The target is the bacterial UPF0235 protein ENI97_07725, or possibly one domain of it. Its binding site combines a proline-rich loop near the C-terminus with nearby strands and part of the N-terminal region.

Target sequence: MSANWYRWQDDTLTLWLRVQPKASRDEIIGPSDDGQRGMSLKIRITAPPVDGQANTQLIKFLAKSFGVAKSRVRIVAGDNGRHKQVRIHSPTRLPPTVPPAE

Starting binder, a nanobody: QVKLQESGGGLVQPGESLTLSCAVSVRDFSKEHLGWYRQAPGKQREMVASISSDGYGAYLDSVKGRFTVSRDNTKNTVKLQMNSLKPEDTAIYYCNAWPATLTRKKGYWGQGTQVTVSS

A model of the two together, with the target as the first chain:
Amino acid sequence: MSANWYRWQDDTLTLWLRVQPKASRDEIIGPSDDGQRGMSLKIRITAPPVDGQANTQLIKFLAKSFGVAKSRVRIVAGDNGRHKQVRIHSPTRLPPTVPPAE
Amino acid sequence: QVKLQESGGGLVQPGESLTLSCAVSVRDFSKEHLGWYRQAPGKQREMVASISSDGYGAYLDSVKGRFTVSRDNTKNTVKLQMNSLKPEDTAIYYCNAWPATLTRKKGYWGQGTQVTVSS
């Protein structure tokens, strides 16, 4: 089983992310090889990686990008690292790099 | 009815080029994100390239600079130009379409076209 940057279970989308903080703008870049982790979705976030600011901005950015309230976006693994597992409940929008369920 | 039909696959030698095309019959093609995915034997399907409803392309790192995705909203087609093909590009290639705003929850997939690169 090879790793993907996304997985659907019913209406819940799981993303495996690689987050670059202190970027010039918030942006979903696309899938990238992340070594032993398999494929990750590379994302740039403007916030610095201090005092949870990057996580807060990531949640805000994903909520906007996927068309949901922030409470529907949860970081479920990797809170303190650049590699994060995030769950999004019932997204109403998708970027071109994340297909809907089959 | 919704239909996605790929064409342009075949057997080529390393270094050669192929152009894949997908005819997409959906209600509002201009509102769809479109993608090309591939699946080699024993591997999971992976994104190769995608193009947003706004026309911005994204690529798997290993094909960046060799492959180009494009769309024609007047002909309702998406194409994948594949240059400098390598044996590692051997796979069944699928096109996919889904709305940017999820007016439907599922994407549509074509039946696939085989691309084989052998020395």

Residues are numbered sequentially along each chain, not by an antibody scheme. All structures and outcomes here come from computation rather than experiment.

## Round 1: S50F

Problem: Does S50F, in the binder's CDR2, affect binding to the target?

Solution: It seems to: predicted binding weakens. Serine rests against target P96 and hydrogen-bonds to its backbone. With phenylalanine, the binder cannot be placed reliably, perhaps because the ring does not fit.

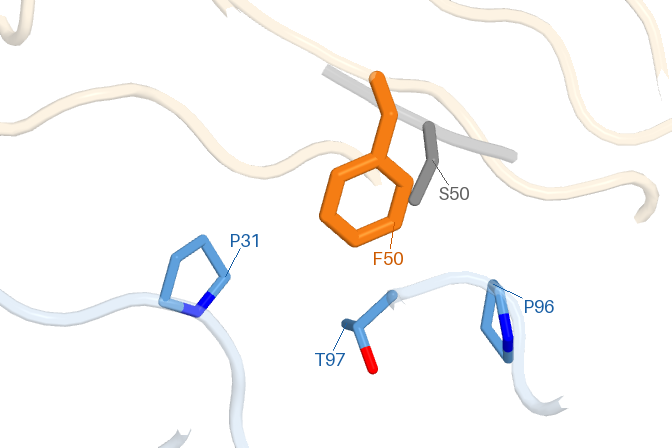
S50F near target P31, P96 and T97, with the old side chain gray, the new one orange and the target blue. Dashes in these pictures mark polar contacts in a single prediction; only those that persist from model to model count as bonds in the text.

## Round 2: S50L

Problem: True or false: compared with the running best, S50L changes binding very little.

Solution: False; predicted binding deteriorates sharply. Again no dependable pose emerges. Both substitutions add bulk and remove a hydroxyl, suggesting that the space beside target P96 suits a small residue.

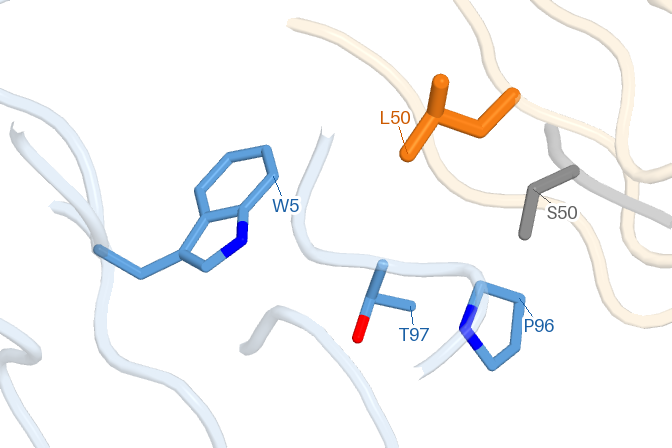
S50L near target W5, P96 and T97.

## Round 3: I51F

Problem: Does I51F, in CDR2, represent an improvement in binding?

Solution: No; predicted binding is about the same. Either side chain only grazes target P96. Hydrogen bonds from binder S50 to target P96 and from binder D61 to target S32 disappear at little apparent cost. The starting design remains the running best.

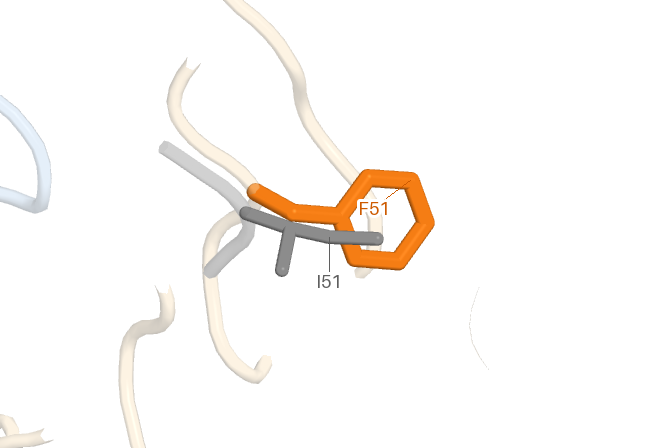
I51F, with no target residue near enough to draw.

## Round 4: G107Q

Problem: How does G107Q, in CDR3, alter the interaction with the target?

Solution: The modelled interaction is greatly enhanced, making this the running best. Glycine scarcely reaches target P100 and A101. Glutamine lies against target P99 and P100 and hydrogen-bonds to E102 and the P100 backbone. Its reach and polar amide probably explain the gain.

Elsewhere, binder D61 gains a backbone hydrogen bond with target P31, while binder L102 loses one with target T92. Binder M47 and W98 also shed some packing.

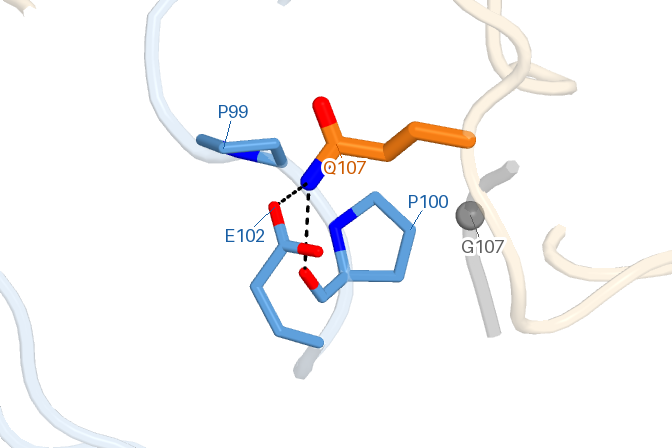
G107Q near target P99, P100 and E102.

## Round 5: Y59L

Problem: Is Y59L, in CDR2, likely to make the binder stickier?

Solution: No, it is predicted to be less sticky. Tyrosine skims target I29, G30 and P31; leucine skims only P31. Despite new contacts elsewhere, binder D61 loses its backbone bond to target P31 and binder Q107 leaves target P99, so the cost may be indirect.

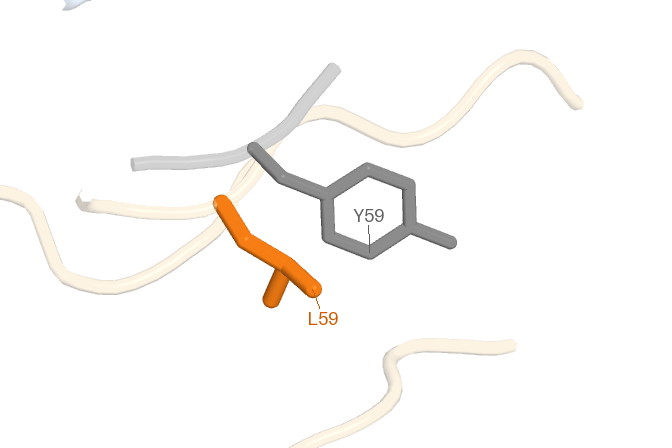
Y59L, with no target residue near enough to draw.

## Round 6: S52K

Problem: Does S52K, in CDR2, affect binding?

Solution: It seems to: predicted binding weakens greatly. Both residues pack against target P96, and binder Q44 even gains contact with target M1, so the contacts do not explain the loss. A long, charged side chain may be hard to accommodate here.

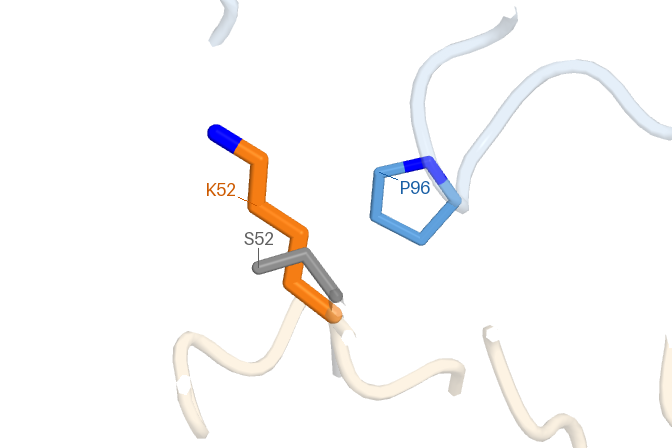
S52K beside target P96.

## Round 7: Y56I

Problem: True or false: compared with the running best, Y56I in CDR2 changes binding very little.

Solution: True, by prediction. Both residues merely brush target P96, so the ring appears to contribute little. Contacts gained by binder L102 and K105 bring no clear benefit, and tyrosine stays.

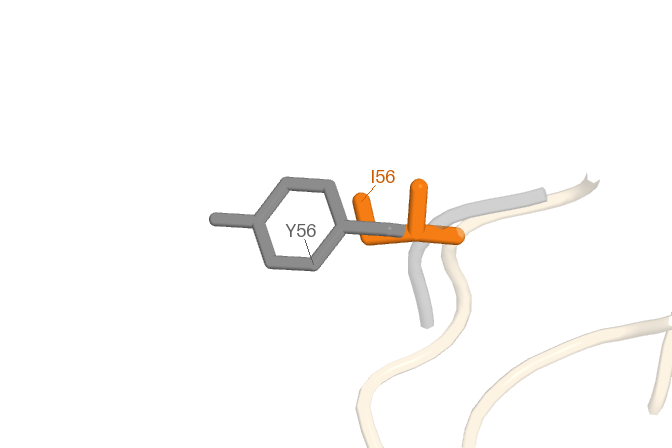
Y56I, with no target residue near enough to draw.

## Round 8: S52P

Problem: Does S52P represent an improvement in binding?

Solution: No, a large predicted regression. Contact with target P96 persists and offers no explanation. Proline removes the hydroxyl and backbone NH and restricts the backbone, any of which might disturb CDR2.

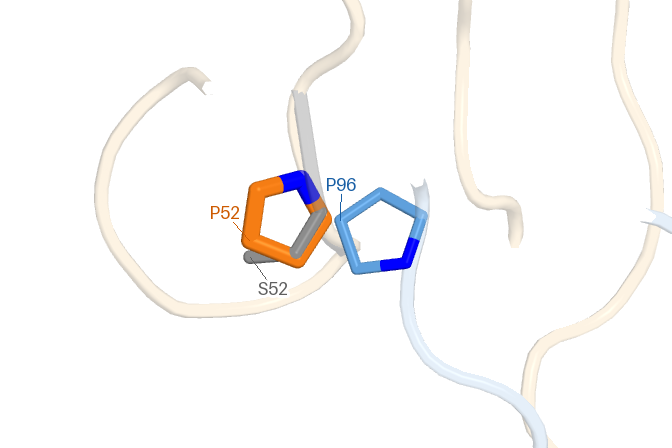
S52P beside target P96.

## Round 9: L102V

Problem: How does L102V, in CDR3, alter the interaction?

Solution: It leaves the modelled interaction essentially unaltered. Valine keeps leucine's packing against target T92 and L94, adding R93 and a backbone hydrogen bond with T92. Other polar contacts come and go. A smaller aliphatic residue seems adequate, but leucine stays.

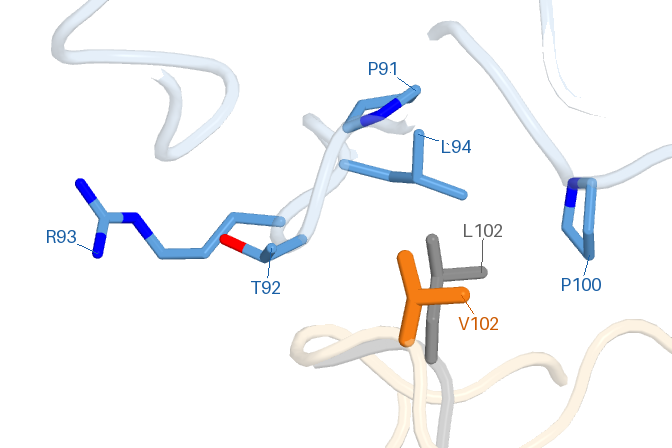
L102V near target P91, T92, R93, L94 and P100.

## Round 10: H33N

Problem: Is H33N, in CDR1, likely to make the binder stickier?

Solution: Yes, it is predicted to be stickier, and the mutation joins G107Q in the running best. Like histidine, asparagine hydrogen-bonds to the target L94 backbone and sits against P96. Target I29 gains a backbone bond with binder Y59 and packing with binder K64, although binder D61 loses its bond to target S32. The smaller polar residue may let the binder settle more closely.

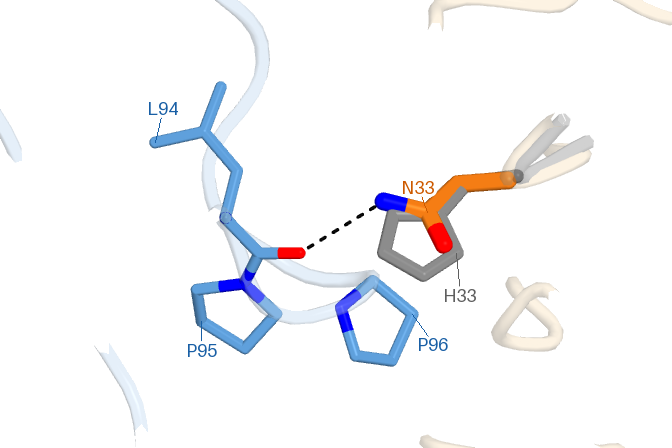
H33N near target L94, P95 and P96.

## Round 11: S52L

Problem: Does S52L affect binding?

Solution: It seems to: predicted binding weakens greatly. The binder adopts a different pose, with leucine away from target P96 and only faintly contacting I29 and T97. Charged, rigid and hydrophobic replacements all fare badly, suggesting that serine's small size and polarity matter.

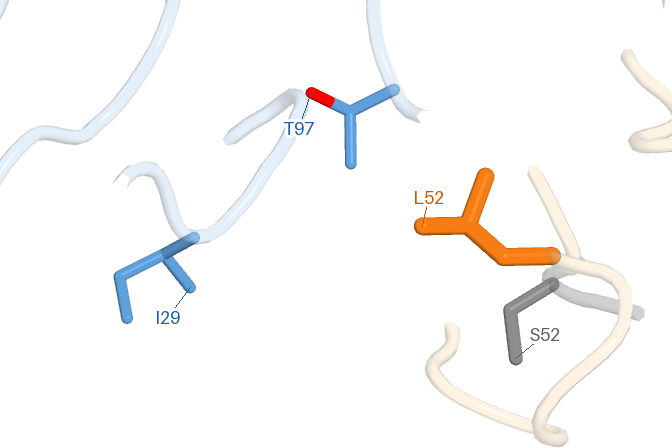
S52L near target I29 and T97, with the old binder overlaid on the new pose.

## Round 12: W98F

Problem: True or false: compared with the running best, W98F in CDR3 changes binding very little.

Solution: False; predicted binding improves, and the mutation is carried forward. Tryptophan contacts target P96, P99 and P100; phenylalanine keeps these and adds L94 and V98. The smaller ring probably fits this hydrophobic loop better. Binder Y56 also shifts from target P96 to E27, and binder K105 forms a salt bridge with target D11.

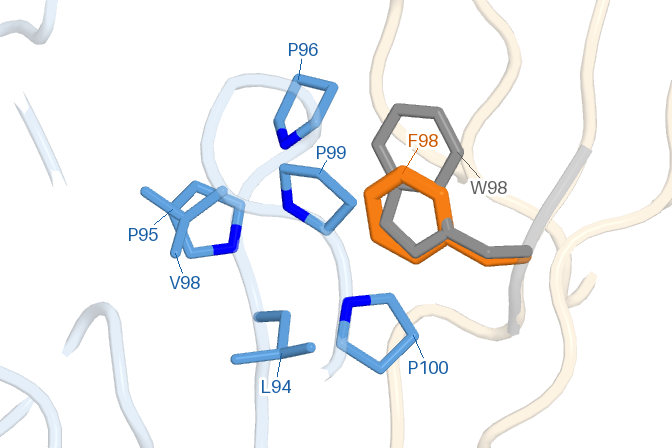
W98F among target L94, P95, P96, V98, P99 and P100.

## Round 13: N33F

Problem: Does N33F represent an improvement in binding?

Solution: No, a large predicted regression, with no trustworthy pose. Phenylalanine's side chain cannot replace asparagine's hydrogen bond to the target L94 backbone, and its bulk may crowd target P96.

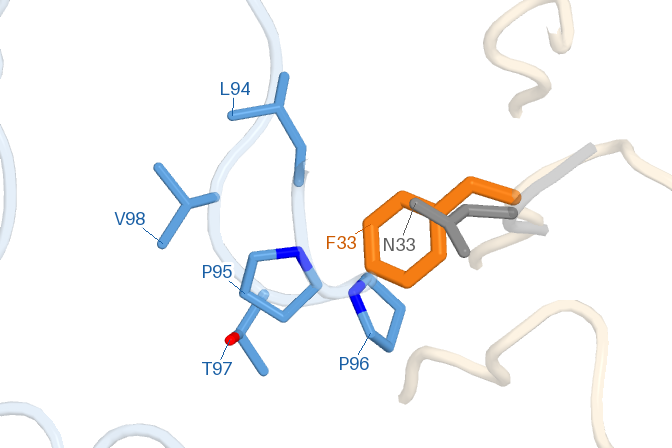
N33F overlaid on the earlier design's pose, near target L94 through V98.

## Round 14: Y56R

Problem: How does Y56R alter the interaction?

Solution: The modelled interaction hardly changes. Tyrosine now lies against target E27 and I28 and hydrogen-bonds to the I28 backbone. Arginine gives up these contacts and approaches the similarly charged target R25. The contacts do not explain why this costs so little.

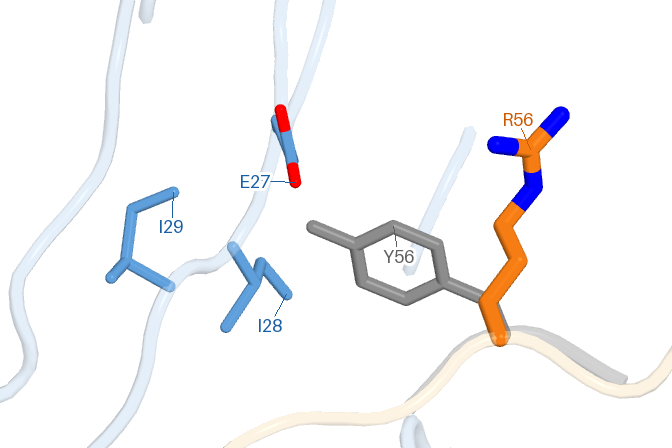
Y56R near target E27, I28 and I29.

## Round 15: Y59H

Problem: Is Y59H likely to make the binder stickier?

Solution: No, binding is expected to stay about the same. Both residues bond to target I29 backbone to backbone. Leucine fares worse on an earlier design, so a flat ring may help, though the differing backgrounds leave this uncertain.

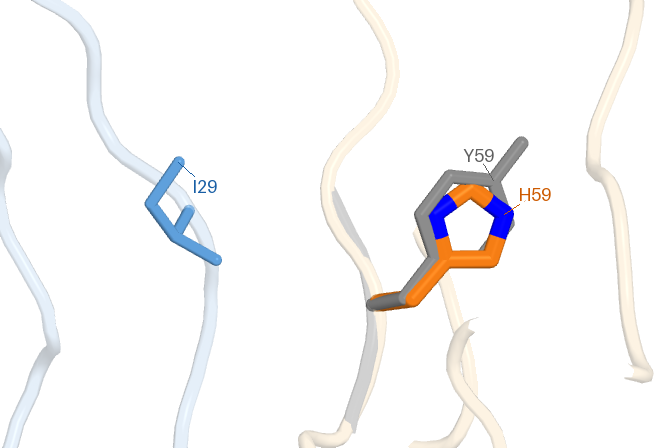
Y59H beside target I29.

## Round 16: I51L

Problem: Does I51L affect binding?

Solution: It seems to: predicted binding weakens. Both residues only graze target P96. Binder L102 loses its backbone bond to target T92, and binder K105 its salt bridge to target D11. Both losses also occur harmlessly in the previous two rounds, so the cause is unclear.

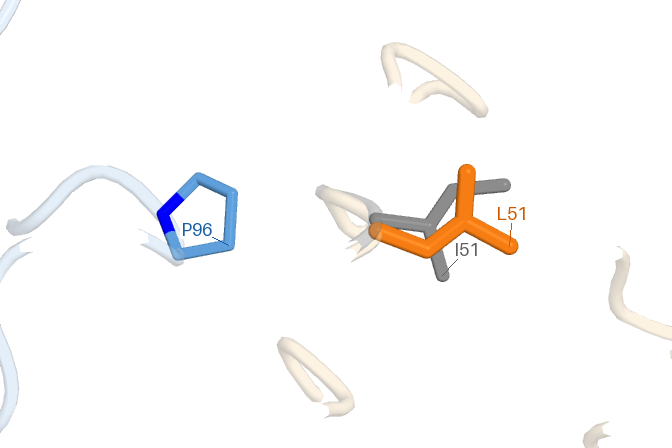
I51L near target P96.

## Round 17: Y56I

Problem: True or false: on the running best that now includes H33N and W98F, Y56I changes binding very little.

Solution: True, by prediction. Isoleucine trades tyrosine's packing on target E27 and I28, and its bond to I28, for a glancing contact with P96. Those tyrosine contacts appear dispensable.

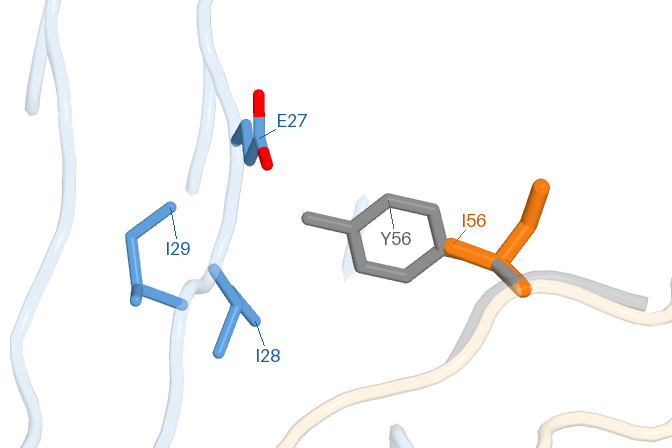
Y56I near target E27, I28 and I29.

## Round 18: T101G

Problem: Does T101G, in CDR3, represent an improvement in binding?

Solution: No; predicted binding is neither better nor worse. Threonine only brushes target T92 and R93, and glycine only T92, so the side chain probably contributes little.

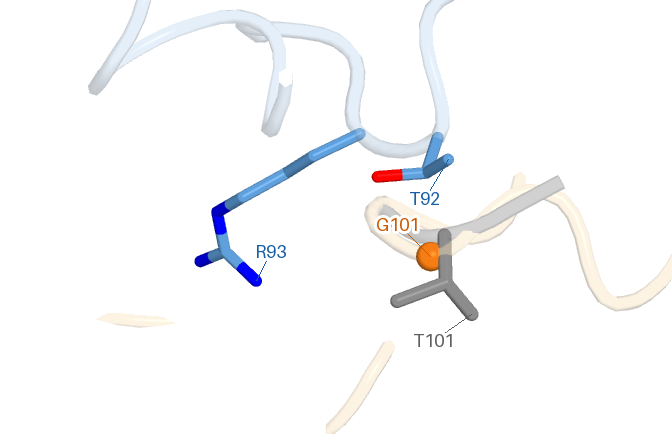
T101G near target T92 and R93.

## Round 19: L102I

Problem: How does L102I alter the interaction?

Solution: The modelled interaction stays much the same. Isoleucine keeps the backbone bond with target T92 and extends packing from T92 and L94 to P91 and R93. Contacts lost by binder Y56, K105 and Q107 may offset this.

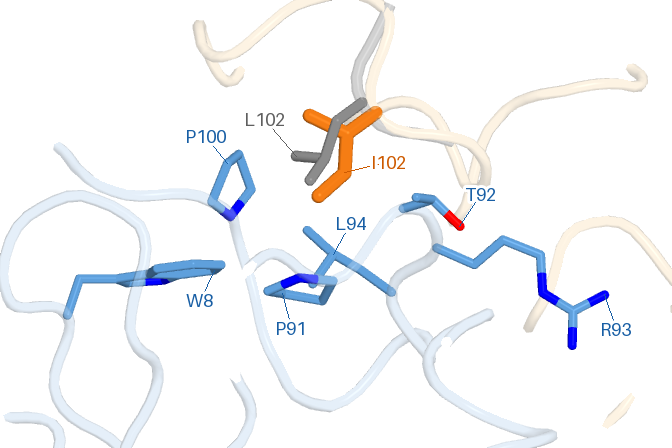
L102I near target W8, P91 through L94, and P100.

## The overall best design

The best design carries G107Q, H33N and W98F. It has a confidently modelled interface and is predicted to bind far better than the start.

Final sequence: QVKLQESGGGLVQPGESLTLSCAVSVRDFSKENLGWYRQAPGKQREMVASISSDGYGAYLDSVKGRFTVSRDNTKNTVKLQMNSLKPEDTAIYYCNAFPATLTRKKQYWGQGTQVTVSS

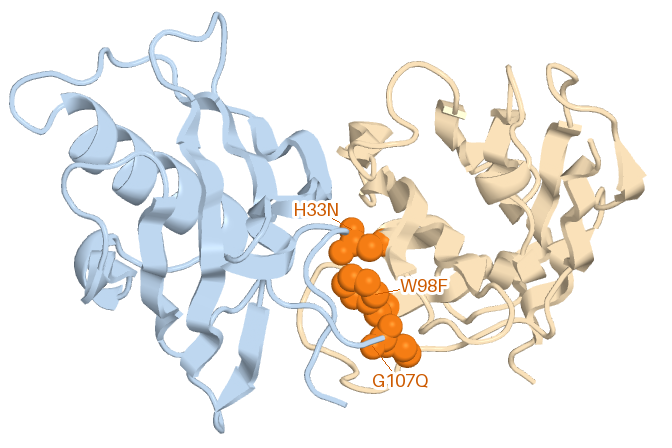
The final complex, with the target pale blue, the binder pale orange and the mutated side chains as orange spheres.

## What this target wants

The predictions favor a binder that fits closely around the target's proline-rich loop and hydrogen-bonds to its backbone. On the binder, that means a compact polar residue at 33, with asparagine preferred; an aromatic at 98, with phenylalanine preferred to tryptophan; and glutamine at 107 to reach target P99, P100 and E102. Leucine, valine and isoleucine serve about equally at binder position 102, against target T92 and L94. Binder Y59 and D61 add backbone bonds along the target strand at I29 and P31.

The predictions also favor keeping the binder's serines at 50 and 52, beside target P96. They disfavor bulky residues at either, proline at 52, phenylalanine at 33, and leucine at 51 or 59. Binder positions 56 and 101 tolerate the changes tried but gain nothing from them.